Interviewer: The target is a cupin 2 conserved barrel domain-containing protein from Alcanivorax: MALNVTGCSTASHAQHKSAHVTSPDQYRVLLENDQVLVLEMVLEPGESDRPHDHRDETVYFQKGGSLRITLPGGDAMDVTVPDGHVMWHKAWSHQVTNTGSEPVMAIIVEEKP

The starting design is an 87-residue minibinder: GSSSQRIAFSARMKRLYRAFIKMAEDDPDEAIRAIVAELERFRDERRDEEEYYDEEEYRRDMRQLMEIIIRLVRELQEQEERARRGS

Folding the sequences together gives this model.
Amino acid sequence: MALNVTGCSTASHAQHKSAHVTSPDQYRVLLENDQVLVLEMVLEPGESDRPHDHRDETVYFQKGGSLRITLPGGDAMDVTVPDGHVMWHKAWSHQVTNTGSEPVMAIIVEEKP
Amino acid sequence: GSSSQRIAFSARMKRLYRAFIKMAEDDPDEAIRAIVAELERFRDERRDEEEYYDEEEYRRDMRQLMEIIIRLVRELQEQEERARRGS
């Protein structure tokens, strides 16, 4: 019988998988409270994180570069961001690969509901 | 490149910068709450009618807000690290 042996409710971990939980080698928590989660992301050249979820986020690239962003369903896009670039994105899920030759570093601020 | 951006501090961002820095000295949690409220306001303006807002001004203002947040976070991390090493 393929029963799940966990005592957790069926959806609690599956609803939102934060980047620092799925990809602790690339994301670490700098600050978290009731209002916000602040993460530091570091992707070395050629490095990939794992698929993860973001709440509404503002991203500041301290060190830019070339990234491949893969969406659920498999569509992928290549983007290049300069150092100092800031972007905002509504809540989404993705996987990111550094396709460039330099580290990409960012600070991410996620707004909690 | 051929395009040259003139980045100027908006009056709003200058006031926010000063306010957040002062709040962070007294109550970092209140400063974070105020920053989140400002991020939410910027998000609402962009989401509703993005064509009404200058993309360059938006990006510059958000960069400045993020630098304030980064400074606050670094100060909190340094306080935590000092407490951990102090014995």

What is the site like?

Designer: It is mostly a face of strands. The target offers Leu30, Leu31, Val36, Val38, Tyr60, Val86, Trp88, Ile107 and Val109 for packing, alongside polar residues such as Arg28, Asn33, Glu40 and Glu111. The binder lays its third and fourth helices across it. All structures and outcomes here are computed, with no experiment behind them.

Interviewer: Each trial alters the template, the best design so far. The first puts valine in place of Ile32, which touches the target's Leu31 and Val36, and tryptophan in place of Gln77, which touches its Leu30. What is expected?

Designer: Binding is likely impaired, and no reliable pose emerges. Valine may reach too little, or tryptophan may be too bulky.

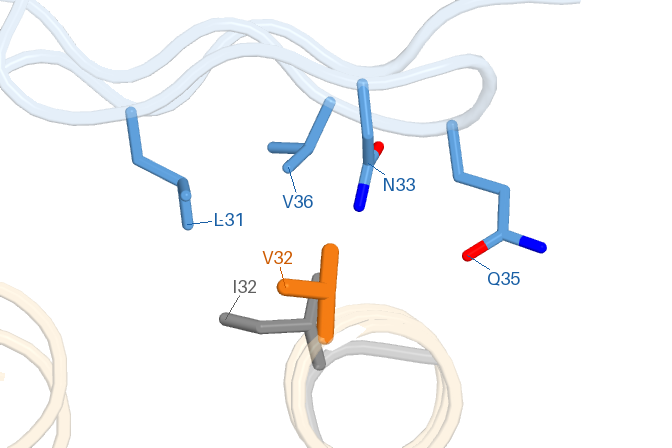
Valine in place of Ile32 near target Leu31 and Val36, with the old side chain gray, the new one orange and target residues blue. Dashes in these pictures mark polar contacts in a single prediction; some don't hold up in repeat predictions, and the text doesn't count them.

Interviewer: Does isoleucine in place of Tyr58, which has no steady contact, with aspartate in place of Val73, which rests on target Leu30 and Leu31, make a better binder?

Designer: No, a worse one is predicted, with an uncertain placement. Burying a charge against leucines is the likelier cause.

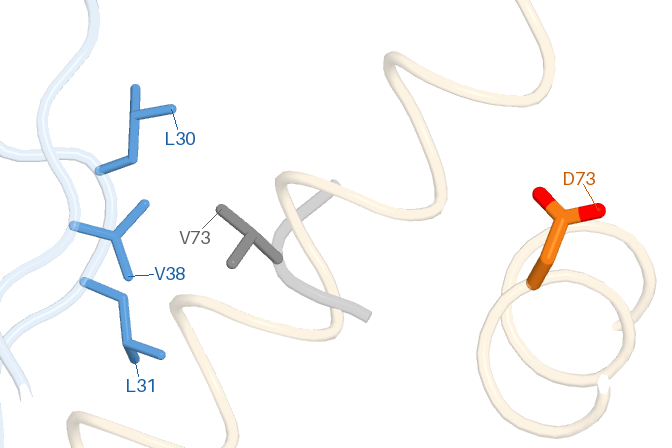
Aspartate in place of Val73, laid onto the template's pose, near target Leu30, Leu31 and Val38.

Interviewer: How does leucine in place of Gln77, beside target Leu30, fare alone?

Designer: It probably underperforms the template, and no convincing complex forms. The position may need a polar tip despite its greasy neighbor.

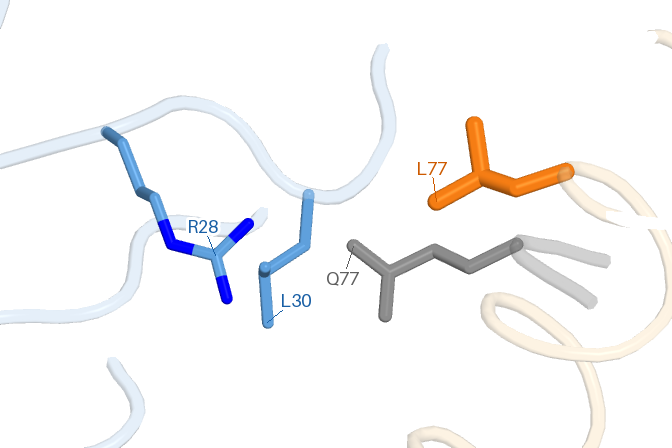
Leucine in place of Gln77 near target Arg28 and Leu30.

Interviewer: Met66 packs against target Tyr60, Ile107 and Val109, and Glu67 hydrogen-bonds to that tyrosine. With alanine in place of Met66 and phenylalanine in place of Glu67, is binding tighter?

Designer: No, it is modelled as less tight, without a dependable pose. Alanine would leave a hollow, and phenylalanine cannot keep the hydrogen bond.

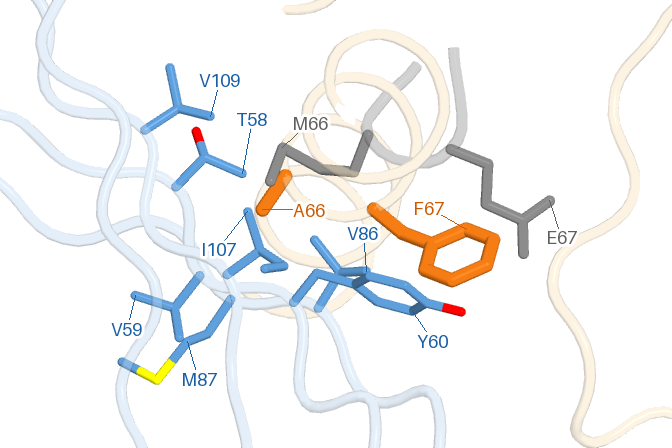
Alanine and phenylalanine in place of Met66 and Glu67, laid onto the template's pose, near target Tyr60, Ile107 and Val109.

Interviewer: Which way does binding move with tyrosine in place of Arg74, which grazes target Gln62?

Designer: Upward, in the prediction, so this becomes the template. Tyr74 packs on target Leu30 and hydrogen-bonds to target Glu40. Its ring and hydroxyl seem to suit a spot where nonpolar surface meets a charge.

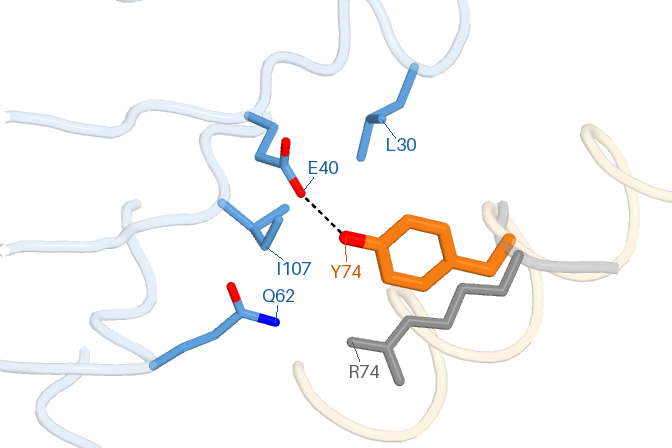
Tyrosine in place of Arg74 near target Leu30, Glu40 and Gln62.

Interviewer: Arg43 lies against target Trp88 and forms a salt bridge with its Glu111. Is leucine in place of Arg43, with phenylalanine in place of that new Tyr74, predicted better?

Designer: No, predicted far worse, with no trustworthy pose. Each replacement removes a polar link to a target glutamate, and either loss could matter.

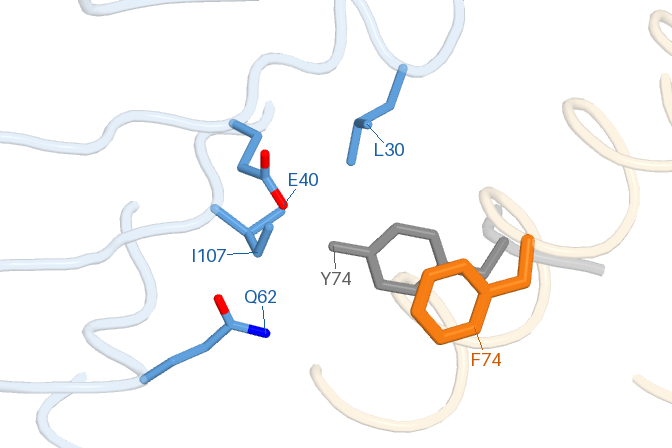
Phenylalanine in place of Tyr74, laid onto the template's pose, near target Leu30 and Glu40.

Interviewer: What about leucine in place of Met66, now against target Thr58, Tyr60 and Val86, and tyrosine in place of Glu67, still bonded to Tyr60?

Designer: Binding is likely much impaired, and the placement is unresolved. Branched leucine may fit less well than flexible methionine, or the added ring may crowd the target's tyrosine.

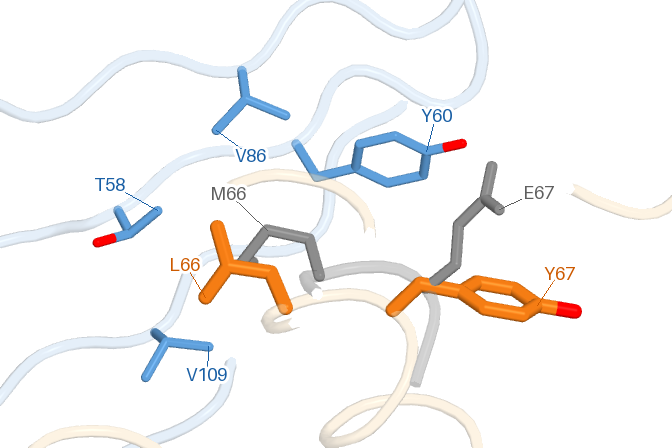
Leucine and tyrosine in place of Met66 and Glu67, laid onto the template's pose, near target Thr58, Tyr60 and Val86.

Interviewer: The binder's own Glu40 sits against the like-charged target Glu111. Does histidine in its place help, together with isoleucine in place of Tyr74, the partner of target Leu30 and Glu40?

Designer: No, it is predicted to be about the same, so the template stays. His40 hydrogen-bonds to target Glu111, while Ile74 makes no steady contact. A gain and a loss may cancel.

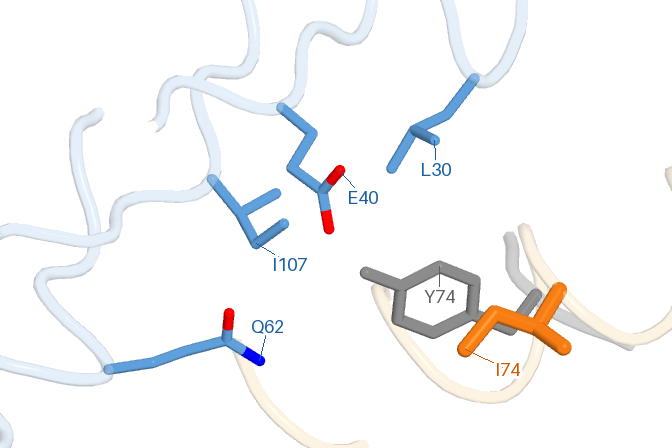
Isoleucine in place of Tyr74 near target Leu30 and Glu40.

Interviewer: How about methionine in place of Ile32, on target Leu31, and leucine in place of Arg63, on target Gly84?

Designer: That probably underperforms the template by a wide margin, leaving no credible pose. Isoleucine's shape may matter, or leucine may suit position 63 poorly.

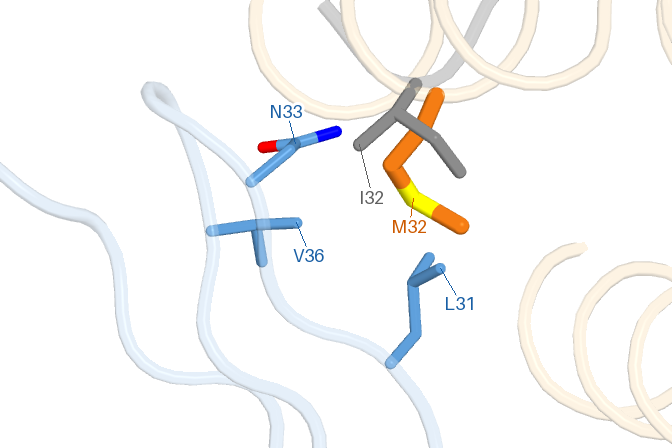
Methionine in place of Ile32 near target Leu31, Asn33 and Val36.

Interviewer: Met23, in the second helix, has no steady contact, while Ile70 touches target Tyr60 and Ile107. Does threonine in place of each tighten binding?

Designer: Yes, it is modelled as tighter, and both are kept. Thr70 touches only target Ile107, and Thr23 stays off the interface, so the contacts don't explain the gain.

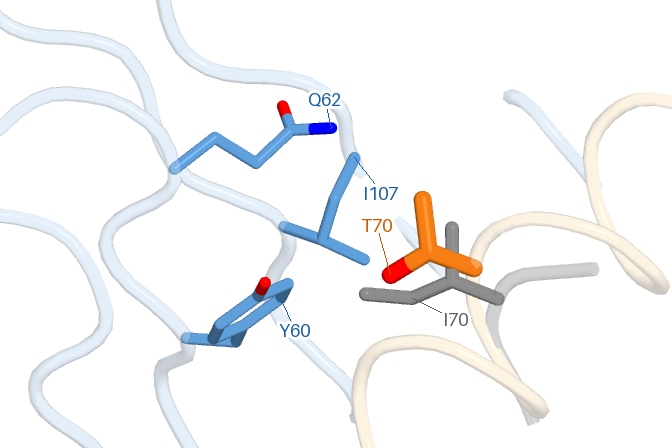
Threonine in place of Ile70 near target Tyr60, Gln62 and Ile107.

Interviewer: Neither Lys22 nor Arg59 holds a steady contact. Which way does binding go with glutamate in place of Lys22 and glutamine in place of Arg59?

Designer: Upward, as computed, and both join the template. Gln59 hydrogen-bonds to the backbone of target Val86, plausibly anchoring the fourth helix. Glu22 makes no contact but could contribute indirectly.

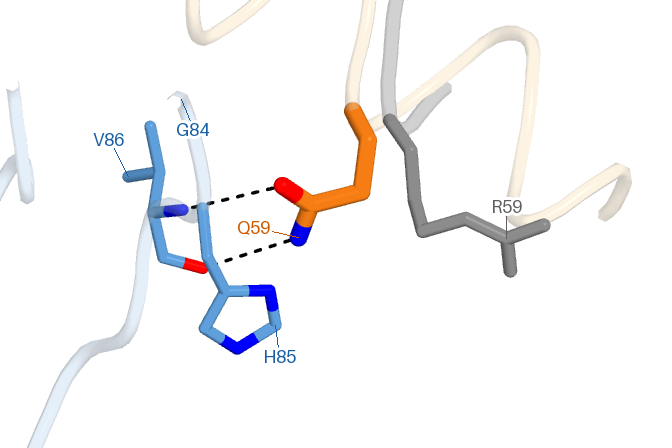
Glutamine in place of Arg59 near target Gly84, His85 and Val86.

Interviewer: Is tyrosine in place of Glu55, which has no lasting contact, predicted better?

Designer: No, predicted comparable, and it is not kept. The ring only brushes target His85 and Val86, while the third helix loses some packing.

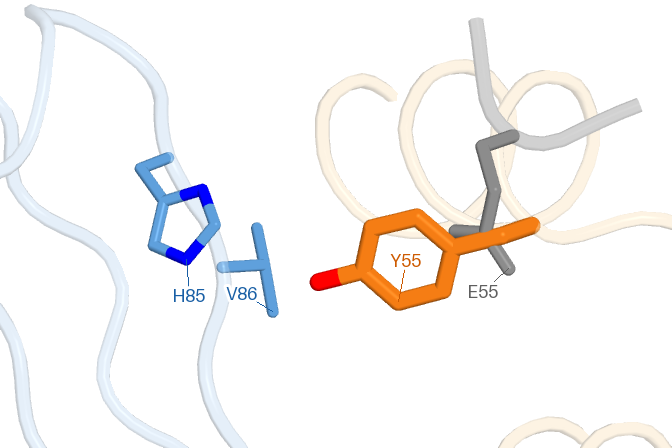
Tyrosine in place of Glu55 near target His85 and Val86.

Interviewer: The binder's Val36 touches the target's Val36 and Glu111, and Met62 touches its Val86. What is expected from threonine in place of Val36 and leucine in place of Met62?

Designer: Binding is likely much impaired. Leu62 keeps its contact, but Thr36 hardly reaches target Val36, and the binder's Arg63 and Gln77 lose some packing. I suspect the hydroxyl on a nonpolar patch, though it isn't isolated.

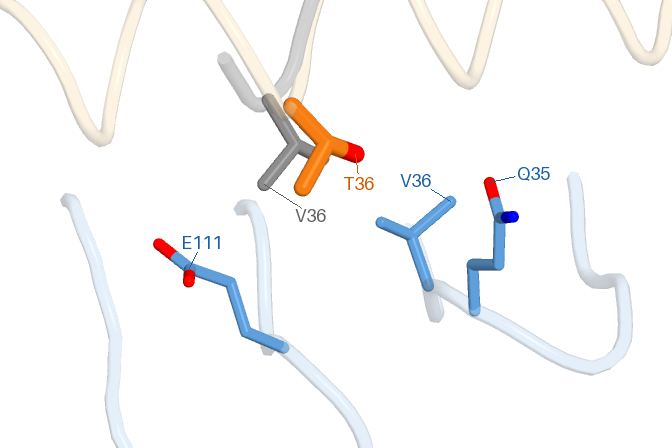
Threonine in place of binder Val36 near target Gln35, Val36 and Glu111.

Interviewer: Does tyrosine in place of Glu40, near target Glu111, with isoleucine in place of Val73, on target Leu30 and Val38, make a better binder?

Designer: No, a worse one is predicted. Tyr40 packs on target Glu111 and Ile73 keeps the same partners, but Gln77 leaves target Leu30. The extra bulk may shift the helices.

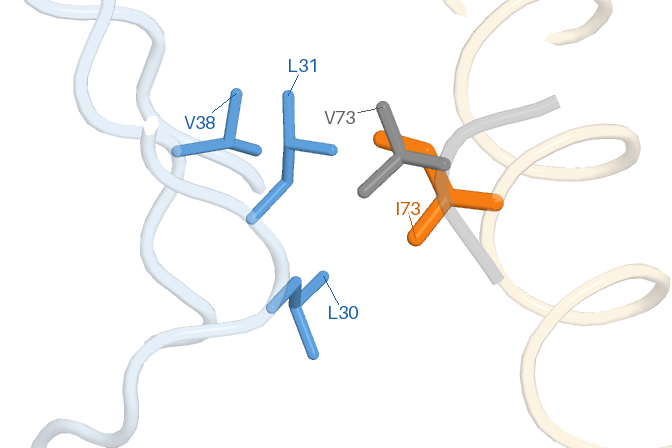
Isoleucine in place of Val73 near target Leu30, Leu31 and Val38.

Interviewer: How does asparagine in place of Arg33, which leans on Gln35 in a target loop, compare?

Designer: It probably outperforms the template and is carried forward. It keeps that contact and hydrogen-bonds to the target's own Asn33. The binder's Met66 also regains target Ile107 and Val109, so the shorter side chain may allow closer seating.

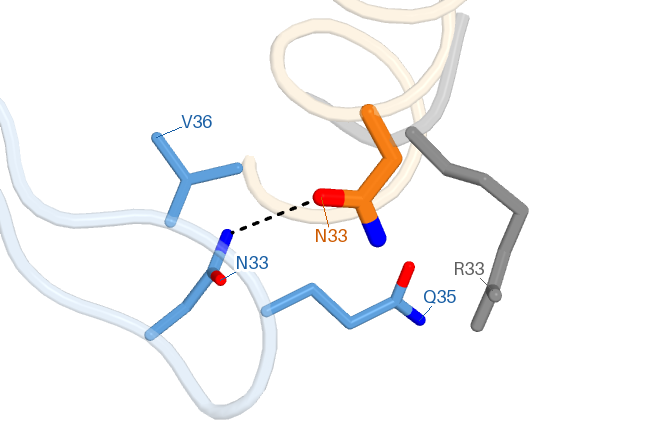
Asparagine in place of Arg33 near target Asn33, Gln35 and Val36.

Interviewer: Is binding tighter with leucine in place of Arg6, off the interface in the first helix, and glutamine in place of Glu67, which packs on and bonds to target Tyr60?

Designer: Yes, tighter in the model, and both stay. Gln67 preserves both interactions without a charge, and Leu6 makes no contact. The contacts leave the cause open.

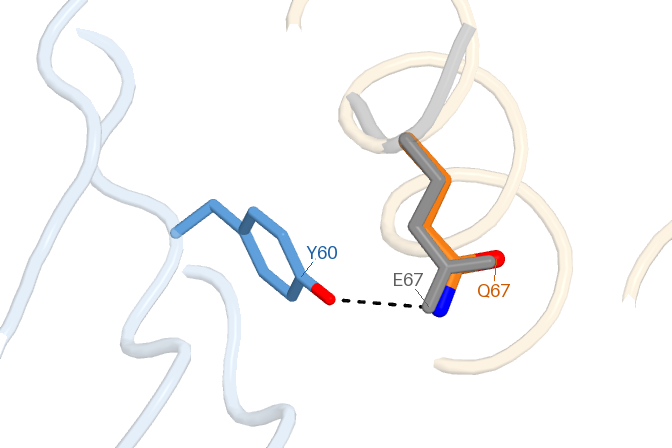
Glutamine in place of Glu67 beside target Tyr60.

Interviewer: Which direction follows from isoleucine in place of Ala19 and glutamate in place of Ala83, neither in steady contact?

Designer: Downward: predicted binding deteriorates. Neither new residue engages the target, yet the binder's Ile69 loses target Val109, perhaps through a shift within the helical bundle.

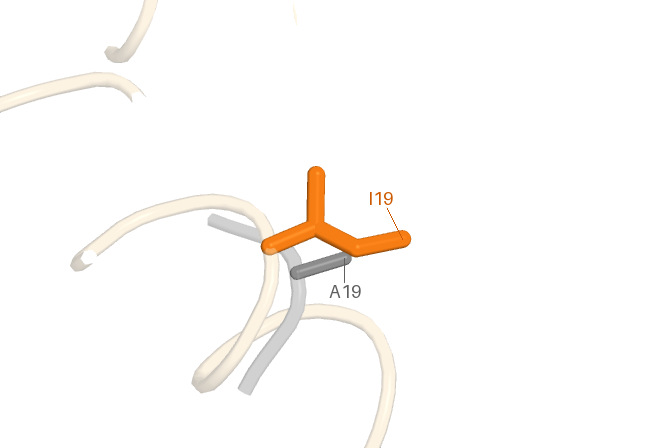
Isoleucine in place of Ala19, with no target residue close enough to draw.

Interviewer: Glu55 still has no steady contact. Is tyrosine in its place predicted better on this template?

Designer: No, predicted worse. It just skims target His85, and the contacts don't show why it now does harm. On neither template does the ring find much to pack against.

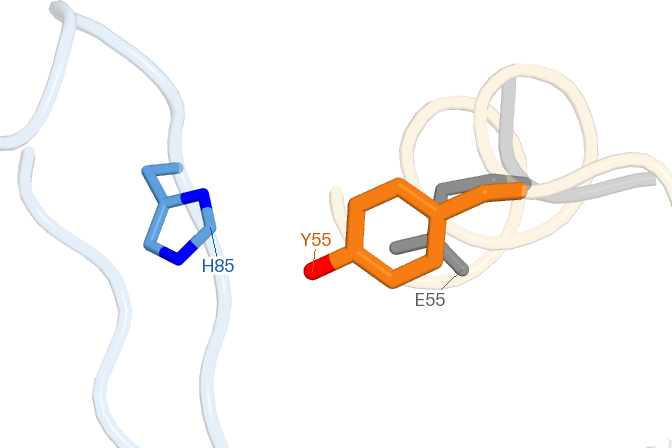
Tyrosine in place of Glu55 near target His85.

Interviewer: Gln77 now hydrogen-bonds to target Arg28 as well as touching Leu30. What of leucine in its place, with isoleucine in place of the noncontacting Ala19?

Designer: Binding is likely much impaired, with no reliable pose. Leucine cannot make that bond and fared poorly alone, though Ile19 may share the blame.

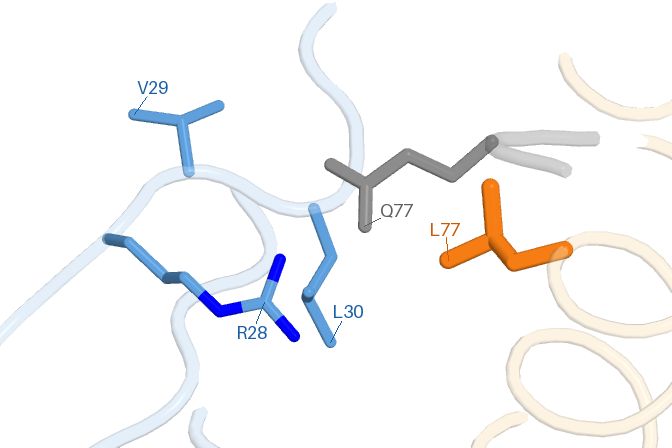
Leucine in place of Gln77 near target Arg28, Val29 and Leu30.

Interviewer: Which design comes out best overall?

Designer: The one carrying Leu6, Glu22, Thr23, Asn33, Gln59, Gln67, Thr70 and Tyr74. It is predicted to bind far better than the start, with a confidently modelled interface: GSSSQLIAFSARMKRLYRAFIETAEDDPDEAINAIVAELERFRDERRDEEEYYDEEEYQRDMRQLMQIITRLVYELQEQEERARRGS

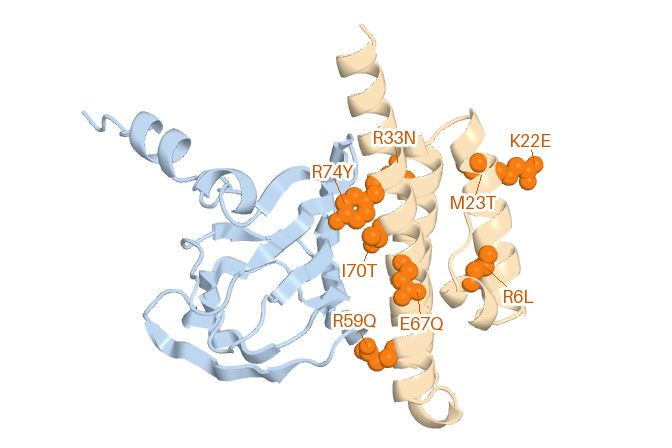
The final complex, with the target pale blue, the binder pale orange and side chains that differ from the start as orange spheres.

Interviewer: So what does this target want from a binder?

Designer: The predictions favor a closely fitted nonpolar center, with the binder's Ile32, Val36, Met66 and Val73 covering the target's leucines, valines and Tyr60. Around it they favor polar side chains with partners: Asn33 for target Asn33, Gln59 for the Val86 backbone, Gln67 for Tyr60, Tyr74 for Glu40 and Gln77 for Arg28. Arg43 stays against target Trp88, and small threonine suffices at position 70. Of the gains, only those from Asn33 and Tyr74 are shown in isolation.

The predictions disfavor leucine at binder position 77 and offer no reward for tyrosine at 55. Less certainly, since the replacements came in pairs, they argue against polar groups at 36 or 73, reshaping 32 or 66, enlarging Ala19 and putting aromatic rings at 67.